Designing an antibody Fv against a DUF2249 domain-containing protein

The target is a DUF2249 domain-containing protein from an Ignavibacteriota bacterium: MAINKITFDHRLNQGDYEAEKIFNTYKKINEGDEIALLTKSDPKKLYYKLFSKTRGSFHWVPLKEGPNEWKVIIEKSLTI

The starting Fv, numbered sequentially along each chain: VH: EVQLVESGGGLVQPGGSLRLSCAASGFTLSRYAMTWVRQAPGKGLEWVSVIYVAGETNYADSVKGRFTISRHNSKNTLFLQMNSLRAEDTAVYYCARFQYGKGMDVWGQGTTVTVSS VL: DIQMTQSPSSLSASVGDRVTITCRASQSIEFFLNWYQQKPGKAPKLLIFAASYLATGAPSRFSGSGSGTDFTLTISSLQPEDFATYYCQQDYQSPHLTFGQGTKLEIK

In silico complex, binder last:
């Protein structure tokens, strides 16, 4: 009964994070599973997109909020 | 079931210190951002401080340098150390659980701090 | 910092009335706006989050709308237990989680 944790490391990419790939992963994981997101820019737009698609059925846990990098845990939850 | 209970309020002279506690039950405090919010008599709500899951802290400008938010994870307890107190710090102090983008969904009953000579 | 301005500061209404309270942010906060209800001597209670989502346990007569800078809280048919003070609060610009000044709703 291990919690799955899938990491998207976008700190080394020159472009933006790929929101659709993150959302597709979110759809496939189980309740309580986690997505770790690492970016070099504020991922607030991803929060907005994910919220609109899932109606807030996740927990967004900031671990680092800049200025050089952002780290966020996205935990899948069936309750808001 | 899910509950926050503040304690440690009281009467203190200007320049004095006080330490507030907030005991959490029914959830693991360290898995959430935790906040302090205060309310002066007859006034509105004022955010005071936050501690995030990873331990980063932040403060309102009015208390920065004088107040310190902290937590003790094994005791499931949040703290607010208040130093160099002023009359304008007189308020009811609430602790609250915060979820990014979802507000402060659990509040304590509040503890009263009175700063008066 | 983002300033939150509520209107009106107070109002009187009768049971059964439709009541609208507004909140304006000094800059766009997208949908990161929460509403709280507070009765005298009690802690605040989360009523609406993310501009329009009803908090667990909040009555369905409450609704929220808006995005960007202008937001509204609506009570469709006022009940005796709804006489309270209402606060909006932004959580867009962390760490400074600022509240509006409050709107006191009184019985007419």
């Amino acid at each position: 009964m291990a919690i799955n944790k899938i990491t998207f490391d976008h700190r080394l990419n020159q472009g933006d994070y790929e929101a659709e790939k993150i959302f597709n992963t979110y759809k496939k994981i189980n309740e309580g599973d986690e997505i770790a997101l690492l970016t070099k820019s504020d991922p607030k737009k991803l929060y907005y997109k994910l919220f609109s698609k899932t109606r807030g059925s996740f927990h967004w846990v900031p671990l680092k909020e800049g200025p050089n990098e952002w780290k966020v845990i996205i935990e899948k939850s069936l309750t808001i | 079931e899910v509950q926050l209970v503040e304690s440690g309020g009281g009467l203190v002279q200007p320049g004095g210190s006080l330490r507030l506690s907030c005991a959490a039950s029914g959830f693991t405090l360290s898995r959430y951002a935790m906040t302090w919010v205060r309310q002066a008599p007859g006034k509105g709500l004022e955010w005071v401080s936050v501690i995030y899951v990873a331990g980063e802290t932040n403060y309102a400008d009015s208390v920065k340098g004088r107040f310190t938010i902290s937590r003790h994870n094994s005791k499931n307890t949040l703290f607010l150390q208040m130093n160099s107190l002023r009359a304008e710090d007189t308020a009811v102090y609430y602790c609250a659980r915060f979820q990014y983008g979802k507000g402060m969904d659990v509040w304590g009953q509040g503890t009263t701090v009175t700063v008066s000579s | 910092d983002i300033q939150m301005t509520q209107s009106p500061s107070s109002l009187s209404a009768s049971v059964g009335d439709r009541v609208t309270i507004t909140c304006r942010a000094s800059q766009s906060i997208e949908f990161f706006l929460n509403w709280y209800q507070q009765k005298p001597g009690k802690a605040p209670k989360l009523l609406i989050f993310a501009a329009s989502y009803l908090a667990t346990g909040a009555p369905s007569r409450f609704s929220g709308s808006g995005s960007g800078t202008d937001f509204t809280l609506t009570i469709s048919s006022l009940q005796p237990e709804d006489f309270a003070t209402y606060y909006c609060q932004q959580d867009y610009q962390s760490p400074h989680l600022t509240f509006g000044q409050g709107t006191k709703l009184e019985i007419k």

Every structure and outcome here is computed, with each mutation judged from a predicted complex and nothing measured.

1. VH A33R: keep or toss, as far as predicted binding goes? Keep; modelled binding improves. In CDR-H1, VH Ala33 makes no steady contact, whereas arginine reaches target Glu65 and forms a salt bridge. The pose shifts too: VH Tyr52 settles against Glu65, while VH Gln99 loses its hydrogen bond to target His59. The new charge pair plausibly drives the gain, and this variant becomes the running best.

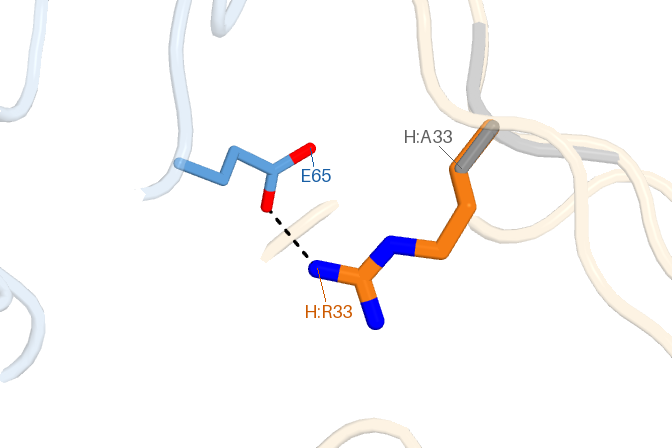
VH A33R beside target Glu65, with the old binder laid onto the new pose, the old side chain gray, the new one orange and the target blue. Only one of the repeated predictions is pictured each time, with dashes for its possible hydrogen bonds; only those that persist from model to model count as bonds in the text.

2. Would the VL A50L variant be expected to bind more weakly than the running best, or more strongly? Probably neither; the predictions are roughly equal. VL Ala50 in CDR-L2 rests against target Tyr48, while leucine lies against Tyr47 and Phe51 on the same helix. One hydrophobic contact seems to be traded for another, and alanine stays.

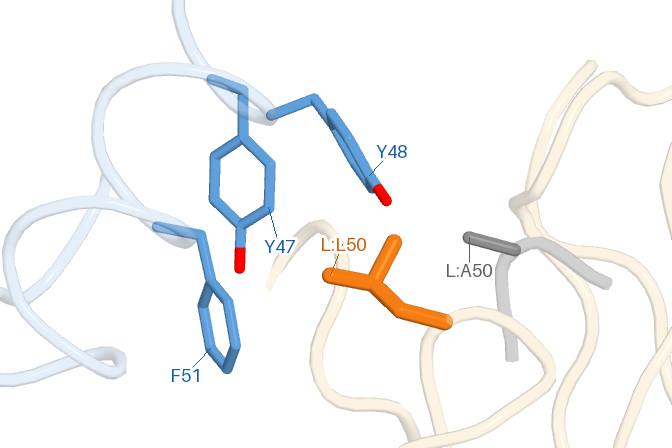
VL A50L with target Tyr47, Tyr48 and Phe51.

3. True or false: with VH K102P, the Fv is predicted to bind less well than the running best. True, it does worse. VH Lys102 in CDR-H3 lies against target Phe51, an aromatic partner that suits the long hydrocarbon stem of lysine. Proline loses that contact and only grazes target Tyr47 and Tyr48, probably for lack of reach.

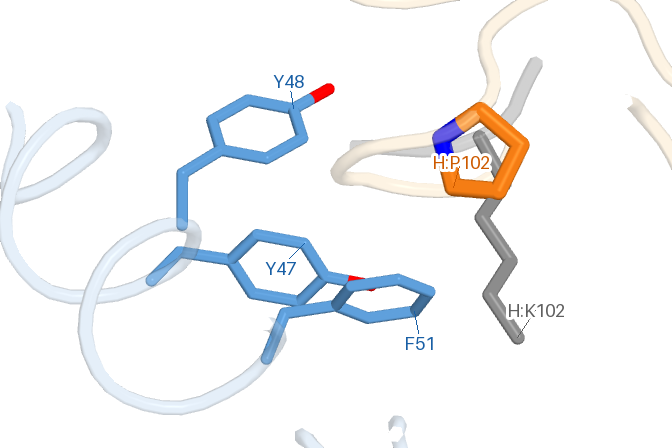
VH K102P with target Tyr47, Tyr48 and Phe51.

4. Is VH Y100Q one to keep or to toss? Toss; predicted binding worsens. VH Tyr100 in CDR-H3 packs against target Lys44, Tyr47 and Trp60, and hydrogen-bonds to Asp42 and the backbone of Lys44. Glutamine retains only the bond from its own backbone to Tyr47. The pose moves, and the VH Arg33 salt bridge breaks. Apparently a flexible amide cannot replace a broad ring tipped with a hydroxyl.

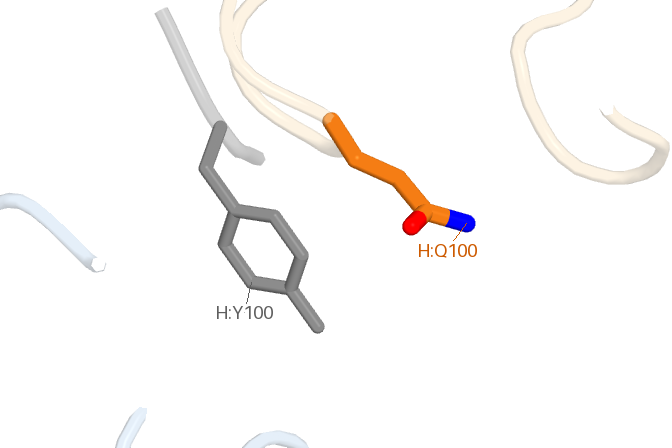
VH Y100Q, with the old binder laid onto the new pose and no target residue near enough to draw.

5. Would VH Y100H together with VL F31V make predicted binding weaker or stronger? Much weaker, most likely. The pair replaces both the well-connected VH Tyr100 and VL Phe31, a CDR-L1 ring that leans on target Tyr48. No reliable pose emerges, so the new contacts are unknown. Shrinking two aromatic side chains may remove too much packing, but the blame cannot be divided.

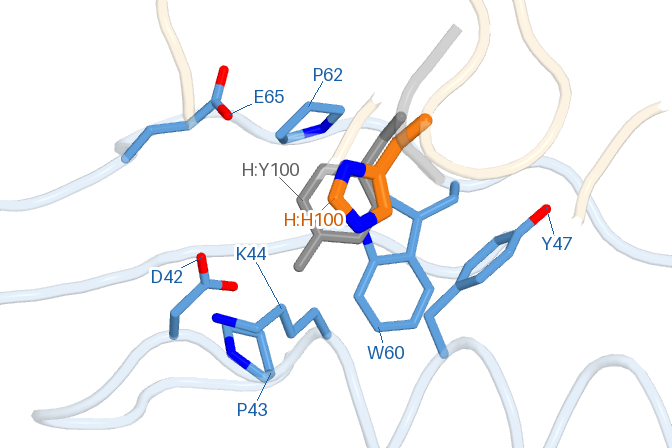
VH Y100H with target Asp42, Pro43, Lys44, Tyr47, Trp60, Pro62 and Glu65.

6. True or false: with VH G101W, modelled binding falls below that of the running best. True, and by a wide margin. VH Gly101 in CDR-H3 hydrogen-bonds through its backbone to target Tyr48. With tryptophan there, the Fv cannot be placed on the target with confidence. A likely reason is that the loop runs too close to the helix to admit a bulky ring.

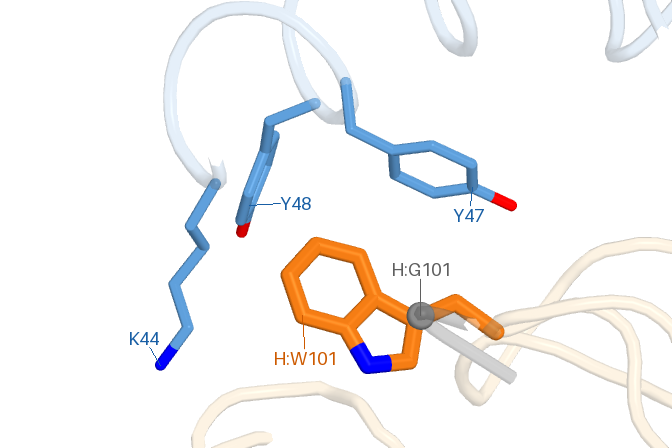
VH G101W with target Lys44, Tyr47 and Tyr48.

7. VH Y32W with VL F31A: keep or toss? Toss; computed binding declines. In CDR-H1, tryptophan preserves the packing of VH Tyr32 against target His59 but drops its hydrogen bond. Alanine gives up the contact of VL Phe31 with target Tyr48, and neighbouring VL Glu30 loses its salt bridge to target Lys45. Either mutation could be responsible.

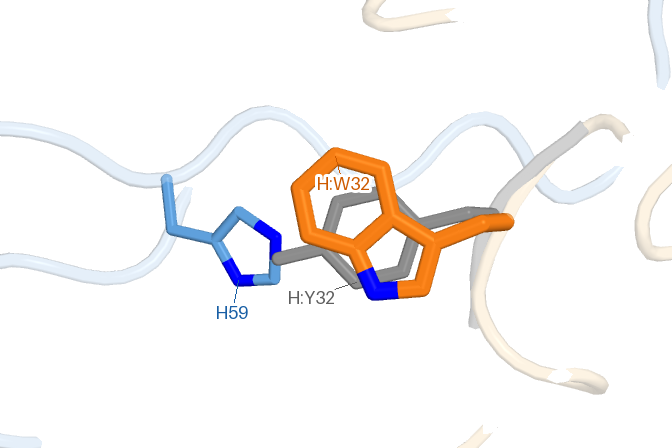
VH Y32W with target His59.

8. Should we expect the VL E30D variant to bind more weakly or more strongly? More strongly, the prediction says. Both glutamate and aspartate at this CDR-L1 position form a salt bridge with target Lys45, so the contacts do not explain the gain. Perhaps the shorter acid holds its charge in place with less flexibility to give up. VL Asp30 joins VH Arg33 in the running best.

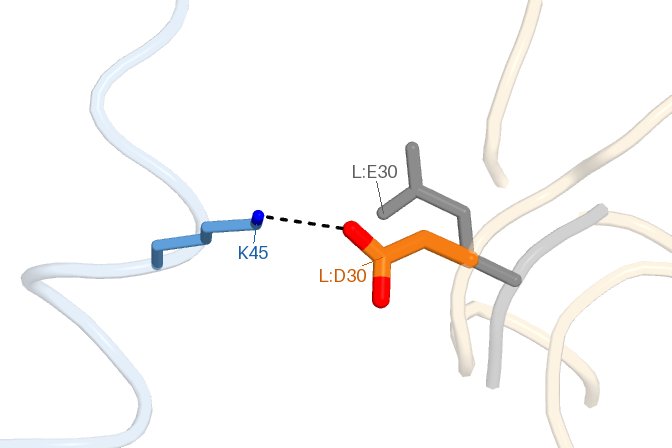
VL E30D with target Lys45.

9. True or false: VH K102G leaves the Fv with poorer predicted binding than the running best. True, far poorer. Glycine removes the side chain that lies against target Phe51, and no dependable pose remains. It may also loosen CDR-H3. Proline and glycine have very different backbone preferences, yet both lose ground, which points to the missing lysine side chain as their shared problem.

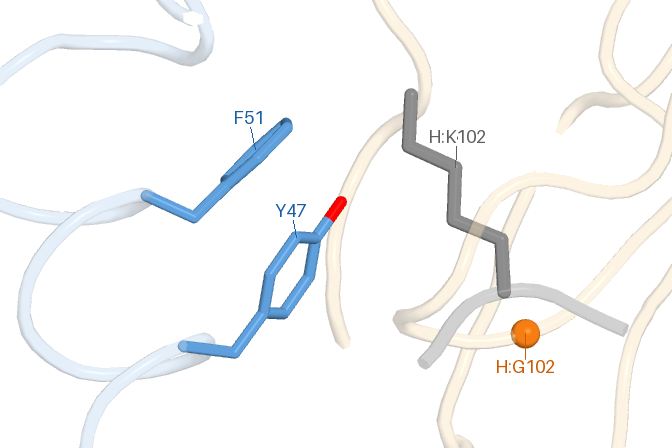
VH K102G with target Tyr47 and Phe51.

10. Do we keep VL F31I or toss it? Toss; binding is predicted to weaken. VL Phe31 packs against target Tyr48, while isoleucine finds no lasting partner. This single mutation suggests that being hydrophobic is not enough here, and that the reach and flat face of the ring matter. The earlier pairs containing valine or alanine at this position fit that reading.

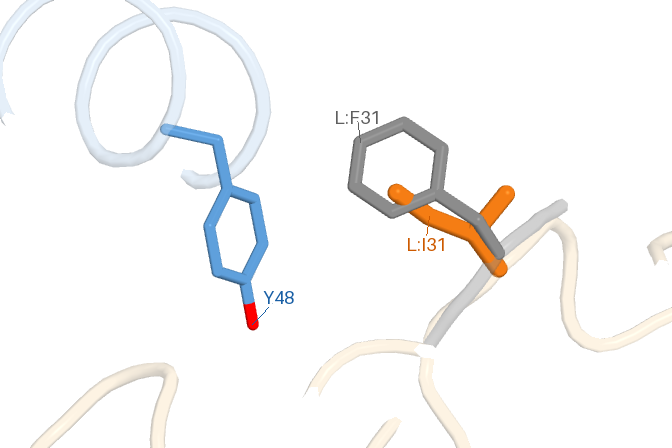
VL F31I with target Tyr48.

11. Would VL F32Y weaken or strengthen the modelled binding? Probably neither; it comes out about level. In CDR-L1, phenylalanine and tyrosine both sit against target Lys44 and Tyr48. The ring appears to do the work, and the added hydroxyl picks up no hydrogen bond. The running best retains VL Phe32.

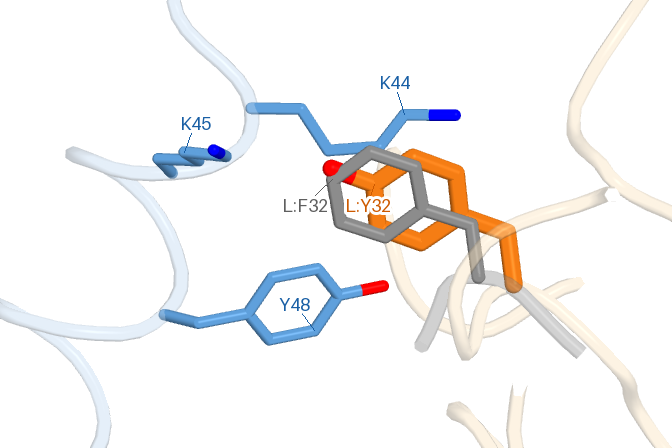
VL F32Y with target Lys44, Lys45 and Tyr48.

12. True or false: with VH G101T, the Fv is expected to bind less well than the running best. True, much less well. Threonine keeps the backbone bond that glycine makes to target Tyr48, adds another hydrogen bond to it, and packs against Lys44 and Tyr48. However, VH Tyr100 loses its backbone bond to target Tyr47, and VL Asp91 in CDR-L3 loses its salt bridge to target Lys44. Even a modest side chain seems to disturb this spot at a cost that its new contacts cannot repay.

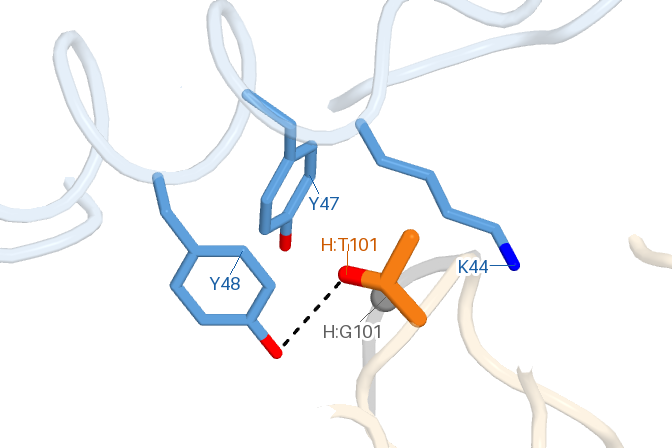
VH G101T with target Lys44, Tyr47 and Tyr48.

13. VH E56Q with VL D30E: keep or toss? Toss; predicted binding drops sharply. VH Glu56 in CDR-H2 only brushes target Lys64 and Gly66, and glutamine has no stable contact. VL Glu30 still pairs with target Lys45, although restoring it undoes an earlier gain. These small contact changes do not account for so large a fall. Losing a negative charge near Lys64 may contribute, but VH E56Q is never tried alone.

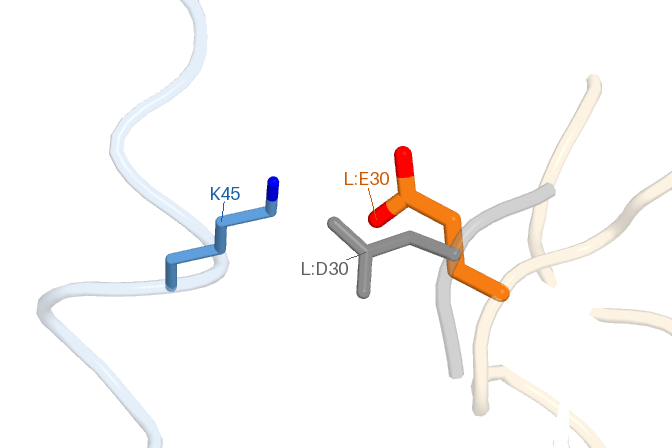
VL D30E with target Lys45.

14. Would a variant carrying VH Y100D and VL D30Q be a weaker or a stronger binder in the model? Far weaker, most likely. Aspartate holds on to target Tyr47 but loses the tyrosine's contacts with Asp42, Lys44 and Trp60, and neutral VL Gln30 forfeits the salt bridge to target Lys45. The pose shifts, separating VH Arg33 from target Glu65, as it does with VH Y100Q. Both mutations remove contacts, so neither can be singled out.

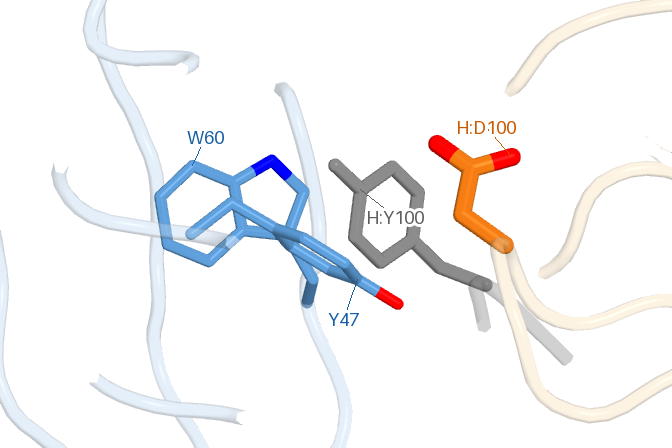
VH Y100D with target Tyr47 and Trp60, the old binder laid onto the new pose.

15. True or false: with VH Y32D, predicted binding no longer matches the running best. False; it is about as good. In the current model VH Tyr32 makes only glancing contact with target His59, and aspartate hydrogen-bonds to it. A ring thus seems optional here, but the new bond brings no clear benefit, so tyrosine stays.

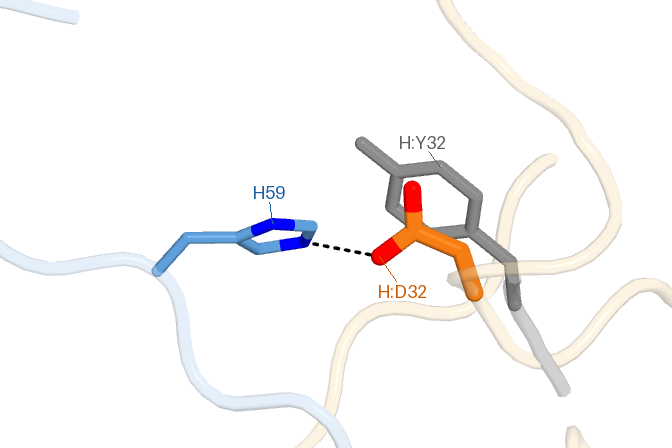
VH Y32D with target His59.

16. And VH Y100G: keep or toss? Toss; computed binding is far worse. Glycine strips away the ring and hydroxyl that link target Asp42, Lys44, Tyr47 and Trp60, and the prediction yields no trustworthy pose. Since this mutation comes alone, it is strong evidence that VH Tyr100 anchors the modelled interface.

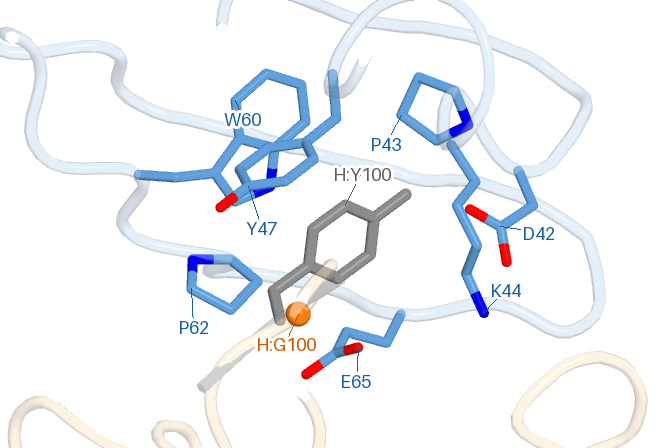
VH Y100G laid onto the earlier design's pose, with target Asp42, Pro43, Lys44, Tyr47, Trp60, Pro62 and Glu65.

17. Would VH Y52F with VH A54D be predicted to bind more weakly than the running best, or more strongly? More strongly, most likely. In CDR-H2, phenylalanine packs against target Glu65 as tyrosine does. VH Ala54 hardly reaches target Leu63, whereas aspartate forms a salt bridge with Lys64. VH Tyr100 also gains contact with target Pro62, and VL Phe32 with target Lys45. The new charge pair is an appealing explanation, but neither mutation is tested separately. Both are carried forward.

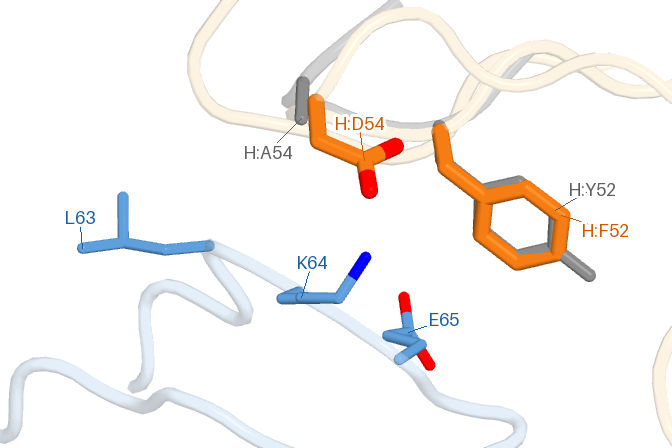
VH Y52F and VH A54D with target Leu63, Lys64 and Glu65.

The best design overall combines VH A33R, VH Y52F, VH A54D and VL E30D. It is predicted to bind far better than the starting Fv, although its modelled interface is only moderately confident.

Its sequence is: VH: EVQLVESGGGLVQPGGSLRLSCAASGFTLSRYRMTWVRQAPGKGLEWVSVIFVDGETNYADSVKGRFTISRHNSKNTLFLQMNSLRAEDTAVYYCARFQYGKGMDVWGQGTTVTVSS VL: DIQMTQSPSSLSASVGDRVTITCRASQSIDFFLNWYQQKPGKAPKLLIFAASYLATGAPSRFSGSGSGTDFTLTISSLQPEDFATYYCQQDYQSPHLTFGQGTKLEIK

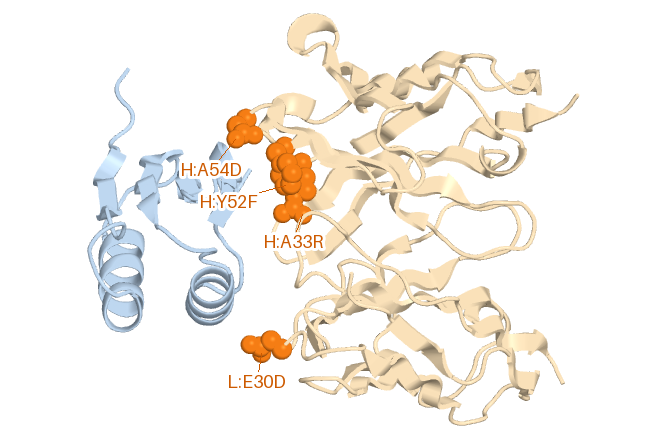
The whole final complex, with the target pale blue, the binder pale orange and the side chains that differ from the start as orange spheres.

What, then, does this target want from a binder? At the centre, the predictions favor a CDR-H3 fitted closely to the helix bearing target Lys44, Tyr47, Tyr48 and Phe51. That means tyrosine at VH 100 to span the helix and the neighbouring strand, glycine at VH 101, and a long side chain such as lysine at VH 102 to reach Phe51. They also favor aromatic rings at VL 31 and VL 32 against target Tyr48 and Lys44.

Around that centre, the predictions favor complementary charges: VH Arg33 for target Glu65, and VL Asp30, in preference to glutamate, for target Lys45. VH Asp54 facing target Lys64 is favored too, though only as tested alongside VH Phe52. The modelled salt bridges from VH Arg31 to target Glu75 and from VL Asp91 to target Lys44 complete the pattern, but neither binder position is varied.

There is some latitude for aspartate at VH 32, tyrosine at VL 32 and leucine at VL 50, none with a predicted gain. The predictions argue against shrinking VH Tyr100 or VH Lys102, adding bulk at VH Gly101, or giving up the ring of VL Phe31, and less certainly against neutralizing VH Glu56 or VL Asp30. They favor new contacts that leave the central CDR-H3 fit intact.